Client: The target is Exosporium protein C, from Bacillaceae.

Target sequence: MSLLNEFNSASPVSNTSGTVSIPLFVTRRVISSLNGPRTMTLDSTSNKVHLEVVVGWVATSGTPIVEFSILRDDPNTGTVIFTTQDRGEAGFDNFKTTSFEHVDLPHATGDVLYYMEARVAGGTATVIGPVTFSGTEILPNP

Starting binder: DMMLSEKIKAKTAEEVVKVADRLVEEAKKKDPNRKVIIAIYIGDEPIVAKDKLSEEQIEKLKELLGGKEKTVWIDIWYQ

Backbone model:
């Protein structure tokens, strides 16, 4: 039996395309996080966190590849637990929505912090929304 | 998870530090019990600090600016 014990989500109020403007750089930039009042708190070292992401972005020049990474615990030195890529093309295939999910097993109790980060190569890109980052604590089967 | 961010044009590390310190003060007013992370983007490599830049990081910032006006992004995140 898997139980949903805790749910947290980070997103802007309207959470639709054009509601944010986060230009991306060649190095990772934080675009969302599960921390503070949205911190996941685990009761057991066996508990997992189901993470879900939706990010709207636009290719603004060239043929950018955007790499999305989820880091655990620290936005700079934390563990990269998941990474994925998506590509756009300015003036053609330029408005993108990248969505993905991952199940993390931190092997820890207490507070677990998550950071959604992105970087770009091969062009320029801006995160324009929606931005949804959610976590659900999953208890193990008995 | 709400962050503060500011884009400036700066020639000197002092200008960047002044803005970073102001944004940290704003963040501390909203939640005084949390540490903040400062990420400064100039070119390809960020300078990342907790609560304030070290003297070594300020010297790196001076080097990256090189006495020229550059576009700098300053991000503040709660830890």
């Amino acid at each position: 039996m898997s139980l949903l014990n805790e749910f947290n989500s980070a997103s802007p109020v309207s959470n639709t395309s054009g509601t944010v403007s986060i230009p991306l750089f060649v190095t990772r930039r934080v675009i969302s996080s599960l921390n503070g009042p949205r911190t996941m708190t685990l009761d057991s070292t066996s508990n997992k966190v189901h993470l879900e992401v939706v990010v709207g972005w636009v290719a603004t020049s060239g043929t950018p590849i955007v790499e999305f990474s989820i880091l655990r615990d620290d936005p700079n030195t934390g563990t990269v637990i998941f990474t994925t890529q998506d590509r756009g093309e300015a003036g053609f295939d330029n408005f993108k929505t990248t969505s993905f999910e991952h199940v993390d097993l931190p092997h820890a109790t207490g507070d677990v912090l998550y950071y959604m980060e992105a970087r770009v190569a091969g062009g320029t890109a801006t995160v324009i929304g929606p931005v949804t980052f959610s976590g659900t604590e999953i208890l193990p089967n008995p | 998870d709400m962050m503060l961010s500011e884009k400036i044009k700066a020639k000197t590390a002092e200008e960047v530090v002044k803005v970073a310190d102001r944004l940290v003060e704003e963040a501390k007013k909203k939640d005084p019990n949390r540490k903040v992370i400062i990420a400064i983007y100039i070119g390809d490599e960020p300078i990342v600090a907790k609560d304030k830049l070290s003297e070594e990081q300020i010297e790196k910032l001076k080097e990256l600016l090189g006495g020229k006006e550059k576009t700098v992004w300053i991000d503040i995140w709660y830890q």

All structures and binding effects here are computed, not measured.

For the first trial, evaluate Asp1Ile, Tyr78Phe and Gln79Leu: better binder, worse binder, or equivalent?

Consultant: A worse binder, by prediction. Binder Asp1 has a salt bridge to target Arg38 and a backbone hydrogen bond to target Asn35, and isoleucine keeps neither. Binder Phe78 retains its backbone bond, and position 79 stays peripheral. The loss at position 1 is a plausible cause, though it is not isolated.

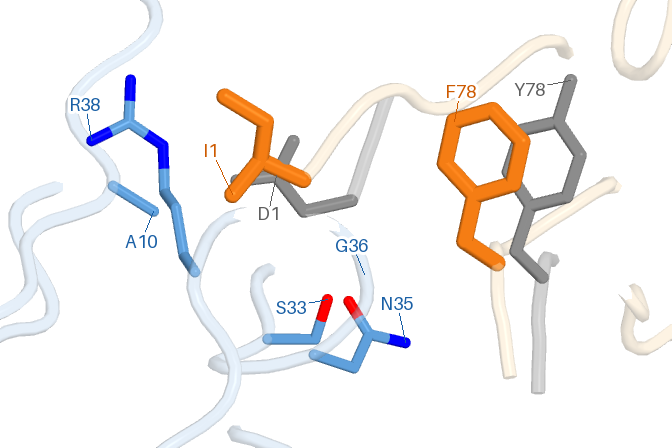
Asp1Ile and Tyr78Phe near target Asn35 and Arg38, with old side chains gray, new ones orange and target residues blue. These views use one predicted model apiece and draw its polar contacts as dashes; the description keeps to bonds found in a majority of the models.

Client: With Ser5Met, Tyr41Ile and Trp73Phe, is binding tightened or loosened?

Consultant: Greatly loosened, in the prediction. Binder Ser5 hydrogen-bonds to target Arg29. Binder Tyr41 rests on target Phe25 and Arg29 and bonds to the Arg28 backbone, while binder Trp73 covers target Pro23 and Phe25. The variant cannot be placed reliably, perhaps because both large aromatics shrink at once.

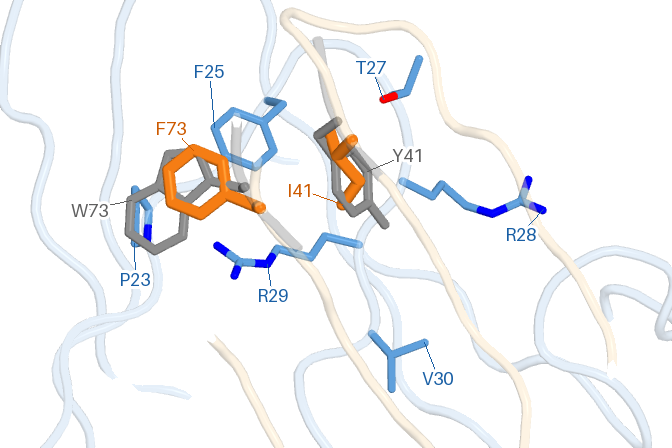
Tyr41Ile and Trp73Phe beside target Pro23, Phe25 and Arg29.

Client: Would Arg34Tyr be considered an affinity-maturing change?

Consultant: No, it sharply erodes predicted affinity. Binder Arg34 only grazes the target loop from Asn35 to Pro37, yet tyrosine leaves no dependable binding mode. Such light contacts do not explain the drop.

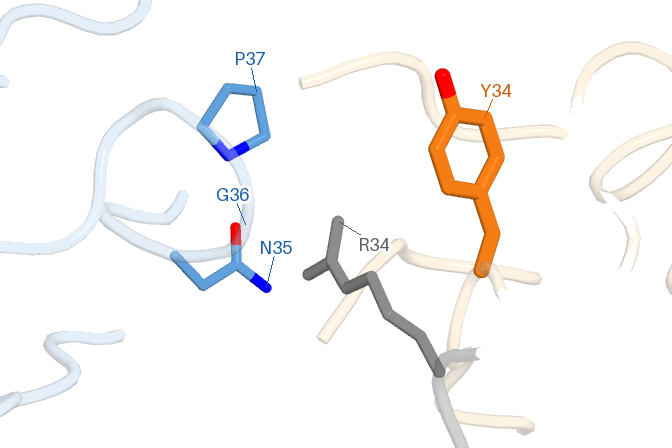
Arg34Tyr near target Asn35, Gly36 and Pro37.

Client: Evaluate Asp1Gly, Ile37Leu and Val48Thr: better, worse, or equivalent?

Consultant: A far better predicted binder, and it becomes the parent sequence. The binder shifts. Its residue 37 moves from target Pro75 to Val30 and Tyr115, suitable partners for a hydrophobic leucine. Its Thr48 touches target Pro75 and Asn76, hydrogen-bonding to the latter as valine's side chain cannot. Its Gly1 trades aspartate's contacts for a backbone bond to target Ser11.

Elsewhere, binder Met3 meets target Ile22, binder Tyr41 switches its hydrogen bond to the target's Val30 backbone, and binder Ser5 loses its bond. No single mutation can take the credit from this trial.

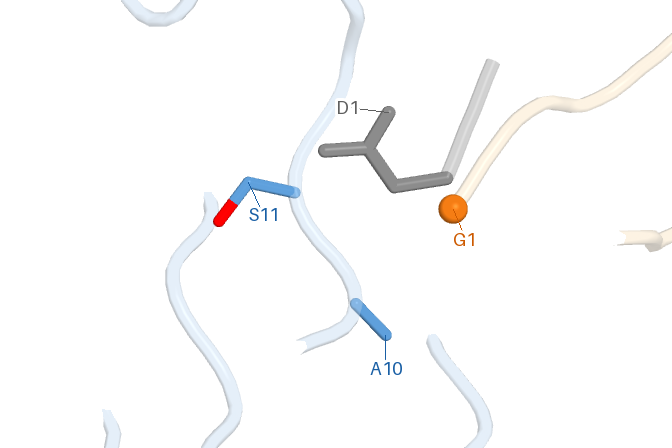
Asp1Gly near target Ala10 and Ser11, with the old binder laid onto the new pose.

Client: With Tyr41Leu, Pro46Val and Gln79Tyr, is binding tightened or loosened?

Consultant: Much loosened, as modelled. In the parent sequence, Tyr41 lies against target Phe25 and Arg29, Pro46 meets target Asn76, and Gln79 bonds to the target's Ser33 backbone. The variant's placement is uncertain. Losing the ring and hydroxyl at 41 is one possible reason.

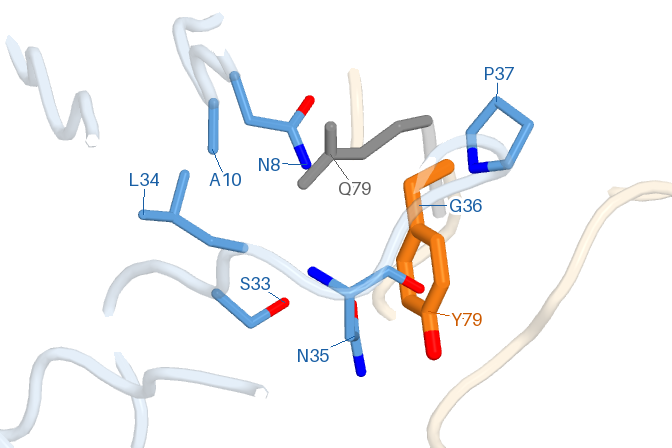
Gln79Tyr near target Ser33 and Asn35, with the variant laid onto the earlier pose.

Client: Would Leu37Met count as affinity-maturing?

Consultant: No, predicted affinity falls steeply. Methionine sits on target Pro75 instead of Val30 and Tyr115. The binder shifts, regaining some starting hydrogen bonds and losing its Met3 contact with target Ile22. Leucine's branched shape may hold the newer arrangement in place.

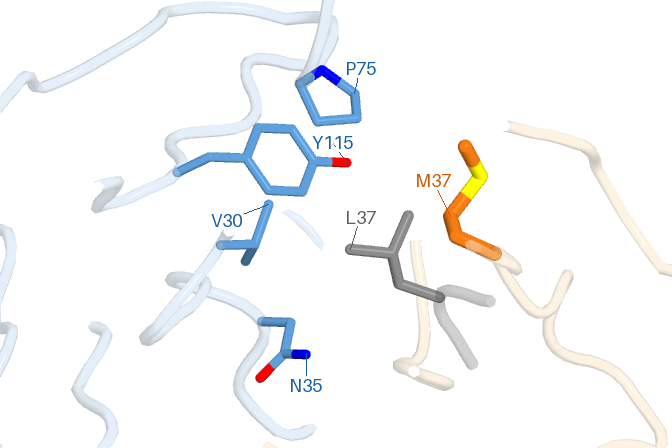
Leu37Met with target Val30, Pro75 and Tyr115.

Client: Evaluate Lys35Arg, Tyr41Ala and Ile47Val against the parent sequence.

Consultant: A far worse predicted binder, with no trustworthy placement. Binder Lys35 and Ile47 only brush the target, so I suspect the removal of the ring that covers target Phe25 and Arg29, although the mutations are not separated.

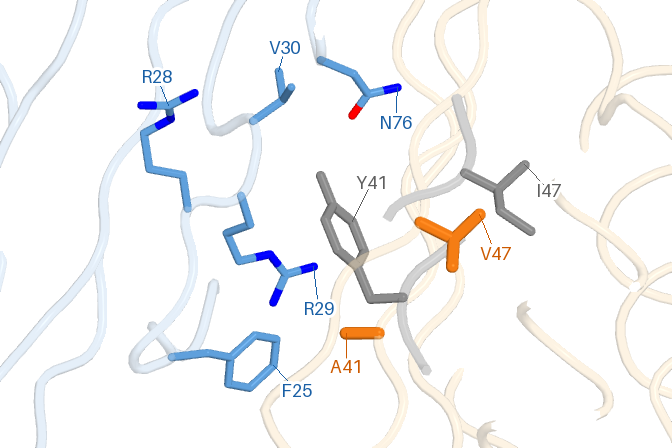
Tyr41Ala and Ile47Val with target Phe25, Arg29 and Asn76.

Client: With Pro46Ser, is binding tightened or loosened?

Consultant: Tightened, by the look of the prediction, and Ser46 joins the parent sequence. Serine touches target Asn76 less than proline does, but binder Leu37 gains target Pro75 and binder Trp77 gains target Ser33. The benefit may be indirect: proline constrains a strand's backbone, and replacing it could let other residues settle.

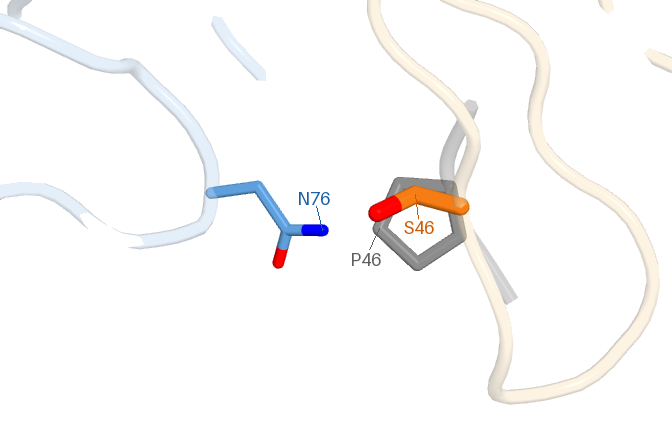
Pro46Ser beside target Asn76.

Client: Would Gly1Ala, Met2Val and Tyr78Phe together mature affinity?

Consultant: No, they strongly erode computed affinity. Binder Gly1 now has a backbone bond to target Asn35, which alanine loses. Binder residue 78 keeps its backbone bond to target Asn35 but loses one to Ser33, and binder Val2 merely skims target Val30. Packing on target Ile22 and Tyr115 also suffers, and the blame cannot be divided.

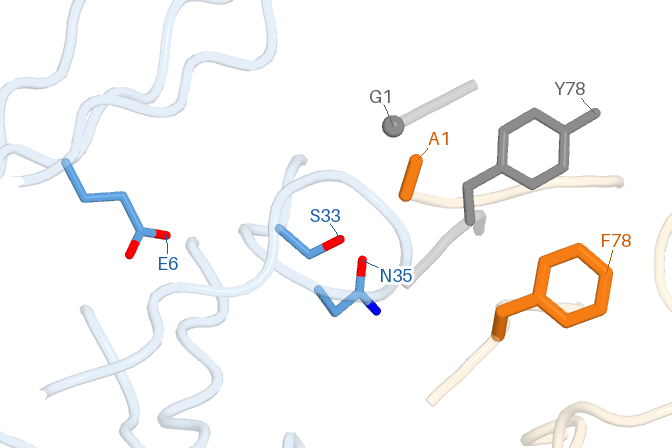
Gly1Ala and Tyr78Phe near target Ser33 and Asn35.

Client: Evaluate Met3Gln: better, worse, or equivalent?

Consultant: Far worse, as predicted. Binder Met3 lies against target Ile22, whereas glutamine finds no lasting contact, and binder Leu37, Trp73 and Trp77 each lose some packing. A polar amide is probably a poor substitute against this hydrophobic spot.

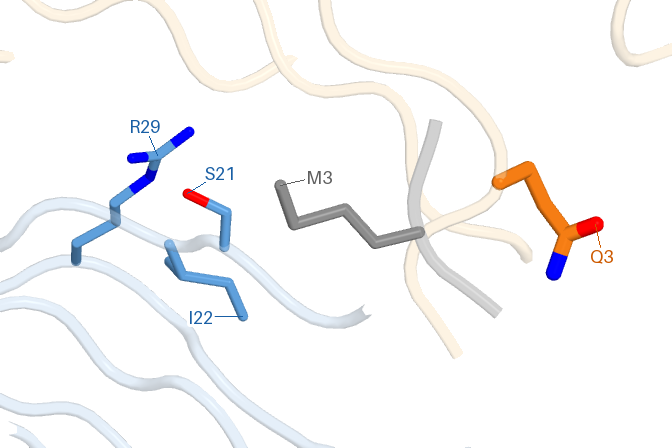
Met3Gln near target Ser21, Ile22 and Arg29.

Client: Does Gly1His tighten or loosen binding?

Consultant: It is predicted to loosen it greatly. Histidine loses the backbone bond to target Asn35 without a stable replacement, and binder Trp77 comes off target Ser33. The terminus may need glycine's small size or flexibility.

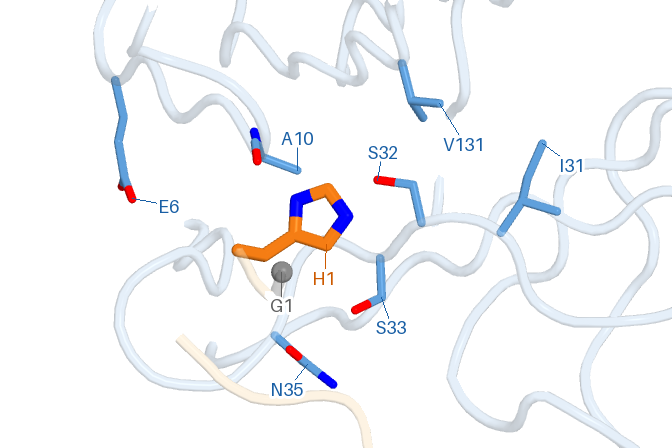
Gly1His near target Ala10, Ser33 and Asn35.

Client: Would Leu37Val be an affinity-maturing change?

Consultant: No, it erodes predicted affinity. The shorter valine keeps target Pro75 but loses Tyr115. The binder shifts, its Met3 leaves target Ile22, and its Tyr41 bonds to the target's Arg28 backbone again. As with methionine, being hydrophobic seems insufficient.

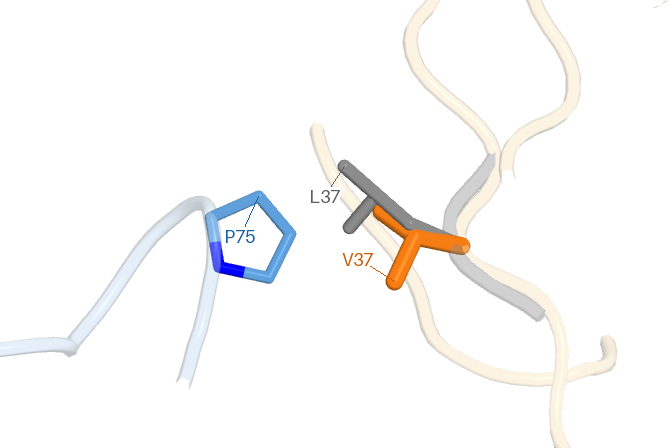
Leu37Val beside target Pro75, with the old binder laid onto the new pose.

Client: Evaluate Gly1Thr, Ser5Gln and Tyr41Glu as a set.

Consultant: A far worse binder in the prediction, with no clear bound arrangement. Binder Ser5 hardly engages the target, but Gly1 and Tyr41 both do. Glutamate might seem to suit target Arg29, yet it cannot supply a ring against Phe25. The mutation at position 1 could matter as well.

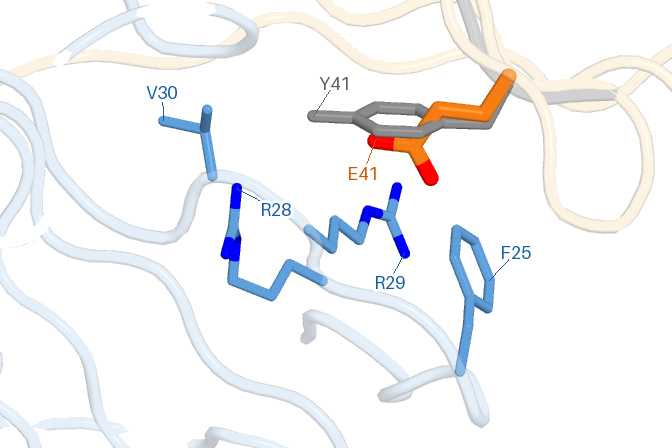
Tyr41Glu near target Phe25 and Arg29, with the variant laid onto the earlier pose.

Client: With Gly1Arg, is binding tightened or loosened?

Consultant: Greatly loosened, as computed. The backbone bond to target Asn35 goes, and arginine only brushes target Ala10, Ser33 and Asn35. Its length and charge appear to bring nothing in return.

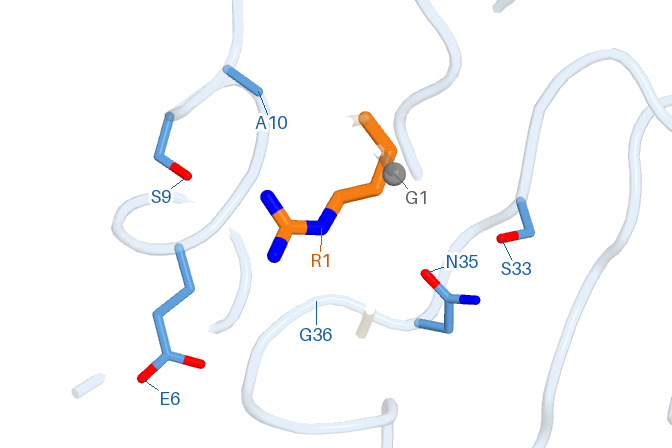
Gly1Arg near target Ala10, Ser33 and Asn35.

Client: Would Gly1Ser mature affinity?

Consultant: No, modelled affinity drops sharply. Serine's backbone bonds to target Ser11 instead of Asn35, while binder Trp73 loses target Arg29 and binder Trp77 loses target Ser33. Even a small side chain seems disruptive here.

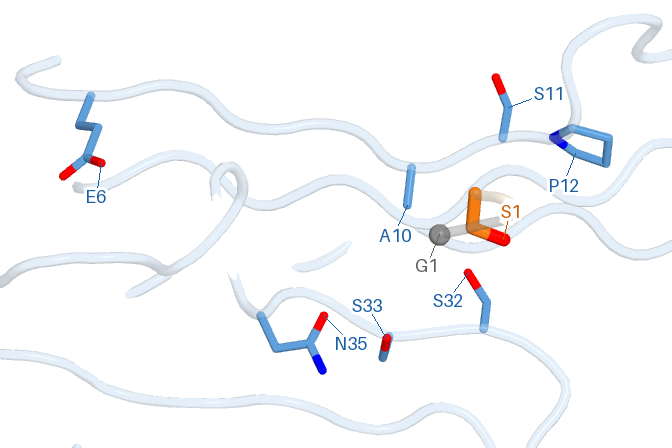
Gly1Ser near target Ser11, Ser33 and Asn35.

Client: Evaluate Trp73Val: better, worse, or equivalent?

Consultant: A far worse predicted binder. Tryptophan spans target Pro23, Phe25 and Arg29, while valine reaches only Phe25. New contacts from binder Lys35 and Gln79 do not compensate, which suggests that this patch needs a broad ring.

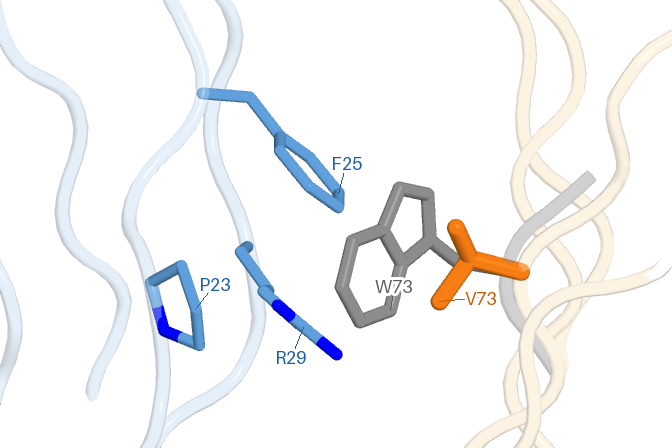
Trp73Val with target Pro23, Phe25 and Arg29.

Client: Does Tyr78Gln tighten or loosen binding?

Consultant: Predicted binding is much looser. The backbone bond to target Asn35 survives, but the one to Ser33 goes, as does binder Trp77's packing there. Although these bonds come from the backbone, the tyrosine side chain may help position the strand.

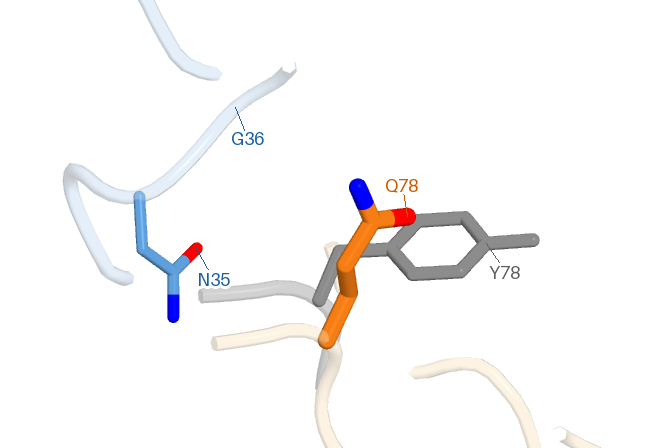
Tyr78Gln near target Asn35 and Gly36.

Client: Would Leu37Gln, Asp44Asn and Asp75Ile be affinity-maturing?

Consultant: No, expected affinity erodes severely, and no reliable complex emerges. In the parent sequence, Leu37 meets target Pro75 and Tyr115, Asp44 meets target Thr27, and Asp75 forms a salt bridge with target Arg29. Making 37 polar or removing the charge at 75 could each hurt.

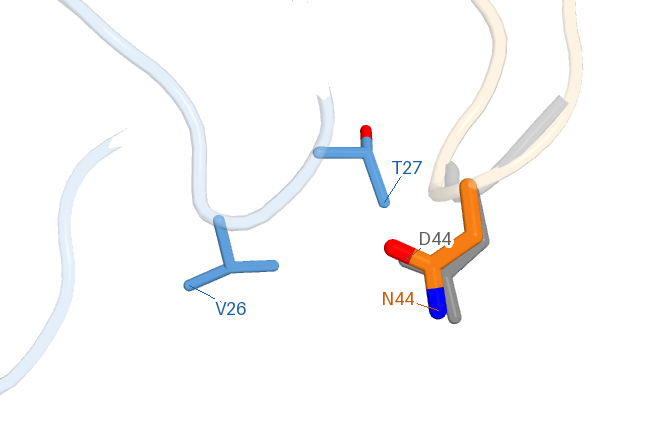
Asp44Asn near target Val26 and Thr27, with the variant laid onto the earlier pose.

Client: Evaluate Arg34Tyr, Leu37Glu and Tyr78Leu together.

Consultant: Far worse, by prediction, and the variant's position is unresolved. Glutamate puts a charge where leucine meets target Pro75 and Tyr115, and the mutation at 78 may disturb backbone bonds to target Ser33 and Asn35. However, Arg34Tyr alone already causes a large drop, so neither is shown to be responsible.

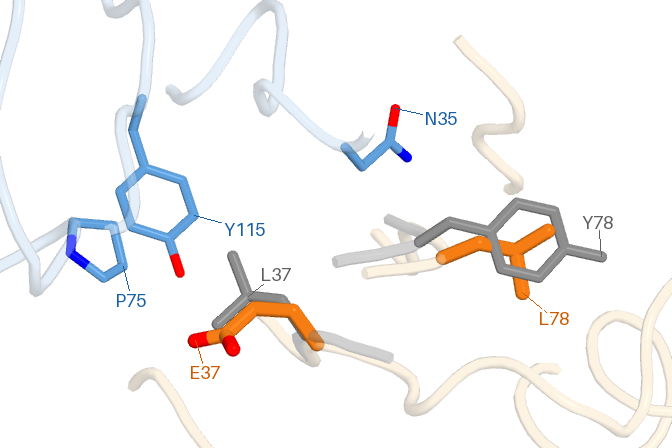
Leu37Glu and Tyr78Leu near target Asn35, Pro75 and Tyr115, with the variant laid onto the earlier pose.

Client: Which design is best overall?

Consultant: The one carrying Asp1Gly, Ile37Leu, Pro46Ser and Val48Thr, which is predicted to bind far better than the start.

Its sequence: GMMLSEKIKAKTAEEVVKVADRLVEEAKKKDPNRKVLIAIYIGDESITAKDKLSEEQIEKLKELLGGKEKTVWIDIWYQ

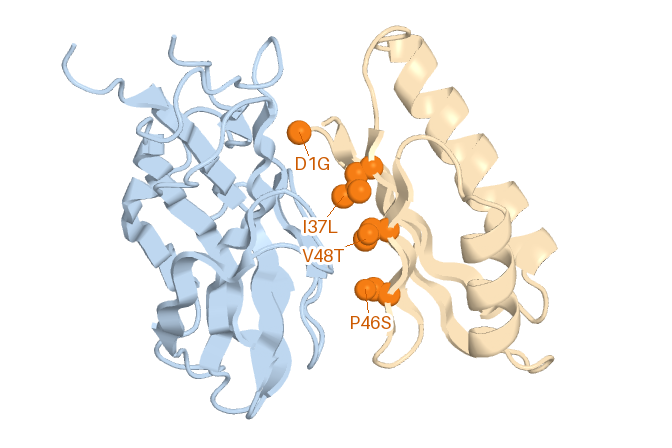
The final complex, with the target pale blue, the binder pale orange and side chains that differ from the start as orange spheres.

Client: What does this target want from a binder?

Consultant: The predictions favor large aromatics, binder Tyr41 and Trp73, over target Phe25 and Arg29, with binder Asp75 pairing with that arginine. Of these, only Trp73 is mutated alone. They also favor well-fitted hydrophobic side chains: binder Met3 against target Ile22, and binder Leu37 against target Pro75 and Tyr115.

Binder Trp77, never varied, covers target Ile22 and the strand from Val30 to Ser33. Next to it, binder Tyr78 makes backbone bonds to target Ser33 and Asn35. Glycine is preferred at binder position 1 and serine over proline at 46, while Thr48 sits on target Pro75 with its own contribution unknown.

On the binder, the predictions argue against adding a side chain at 1, putting glutamine at 3 or 78 or tyrosine at 34, shrinking the aromatics at 41 and 73, and replacing Leu37 even with methionine or valine.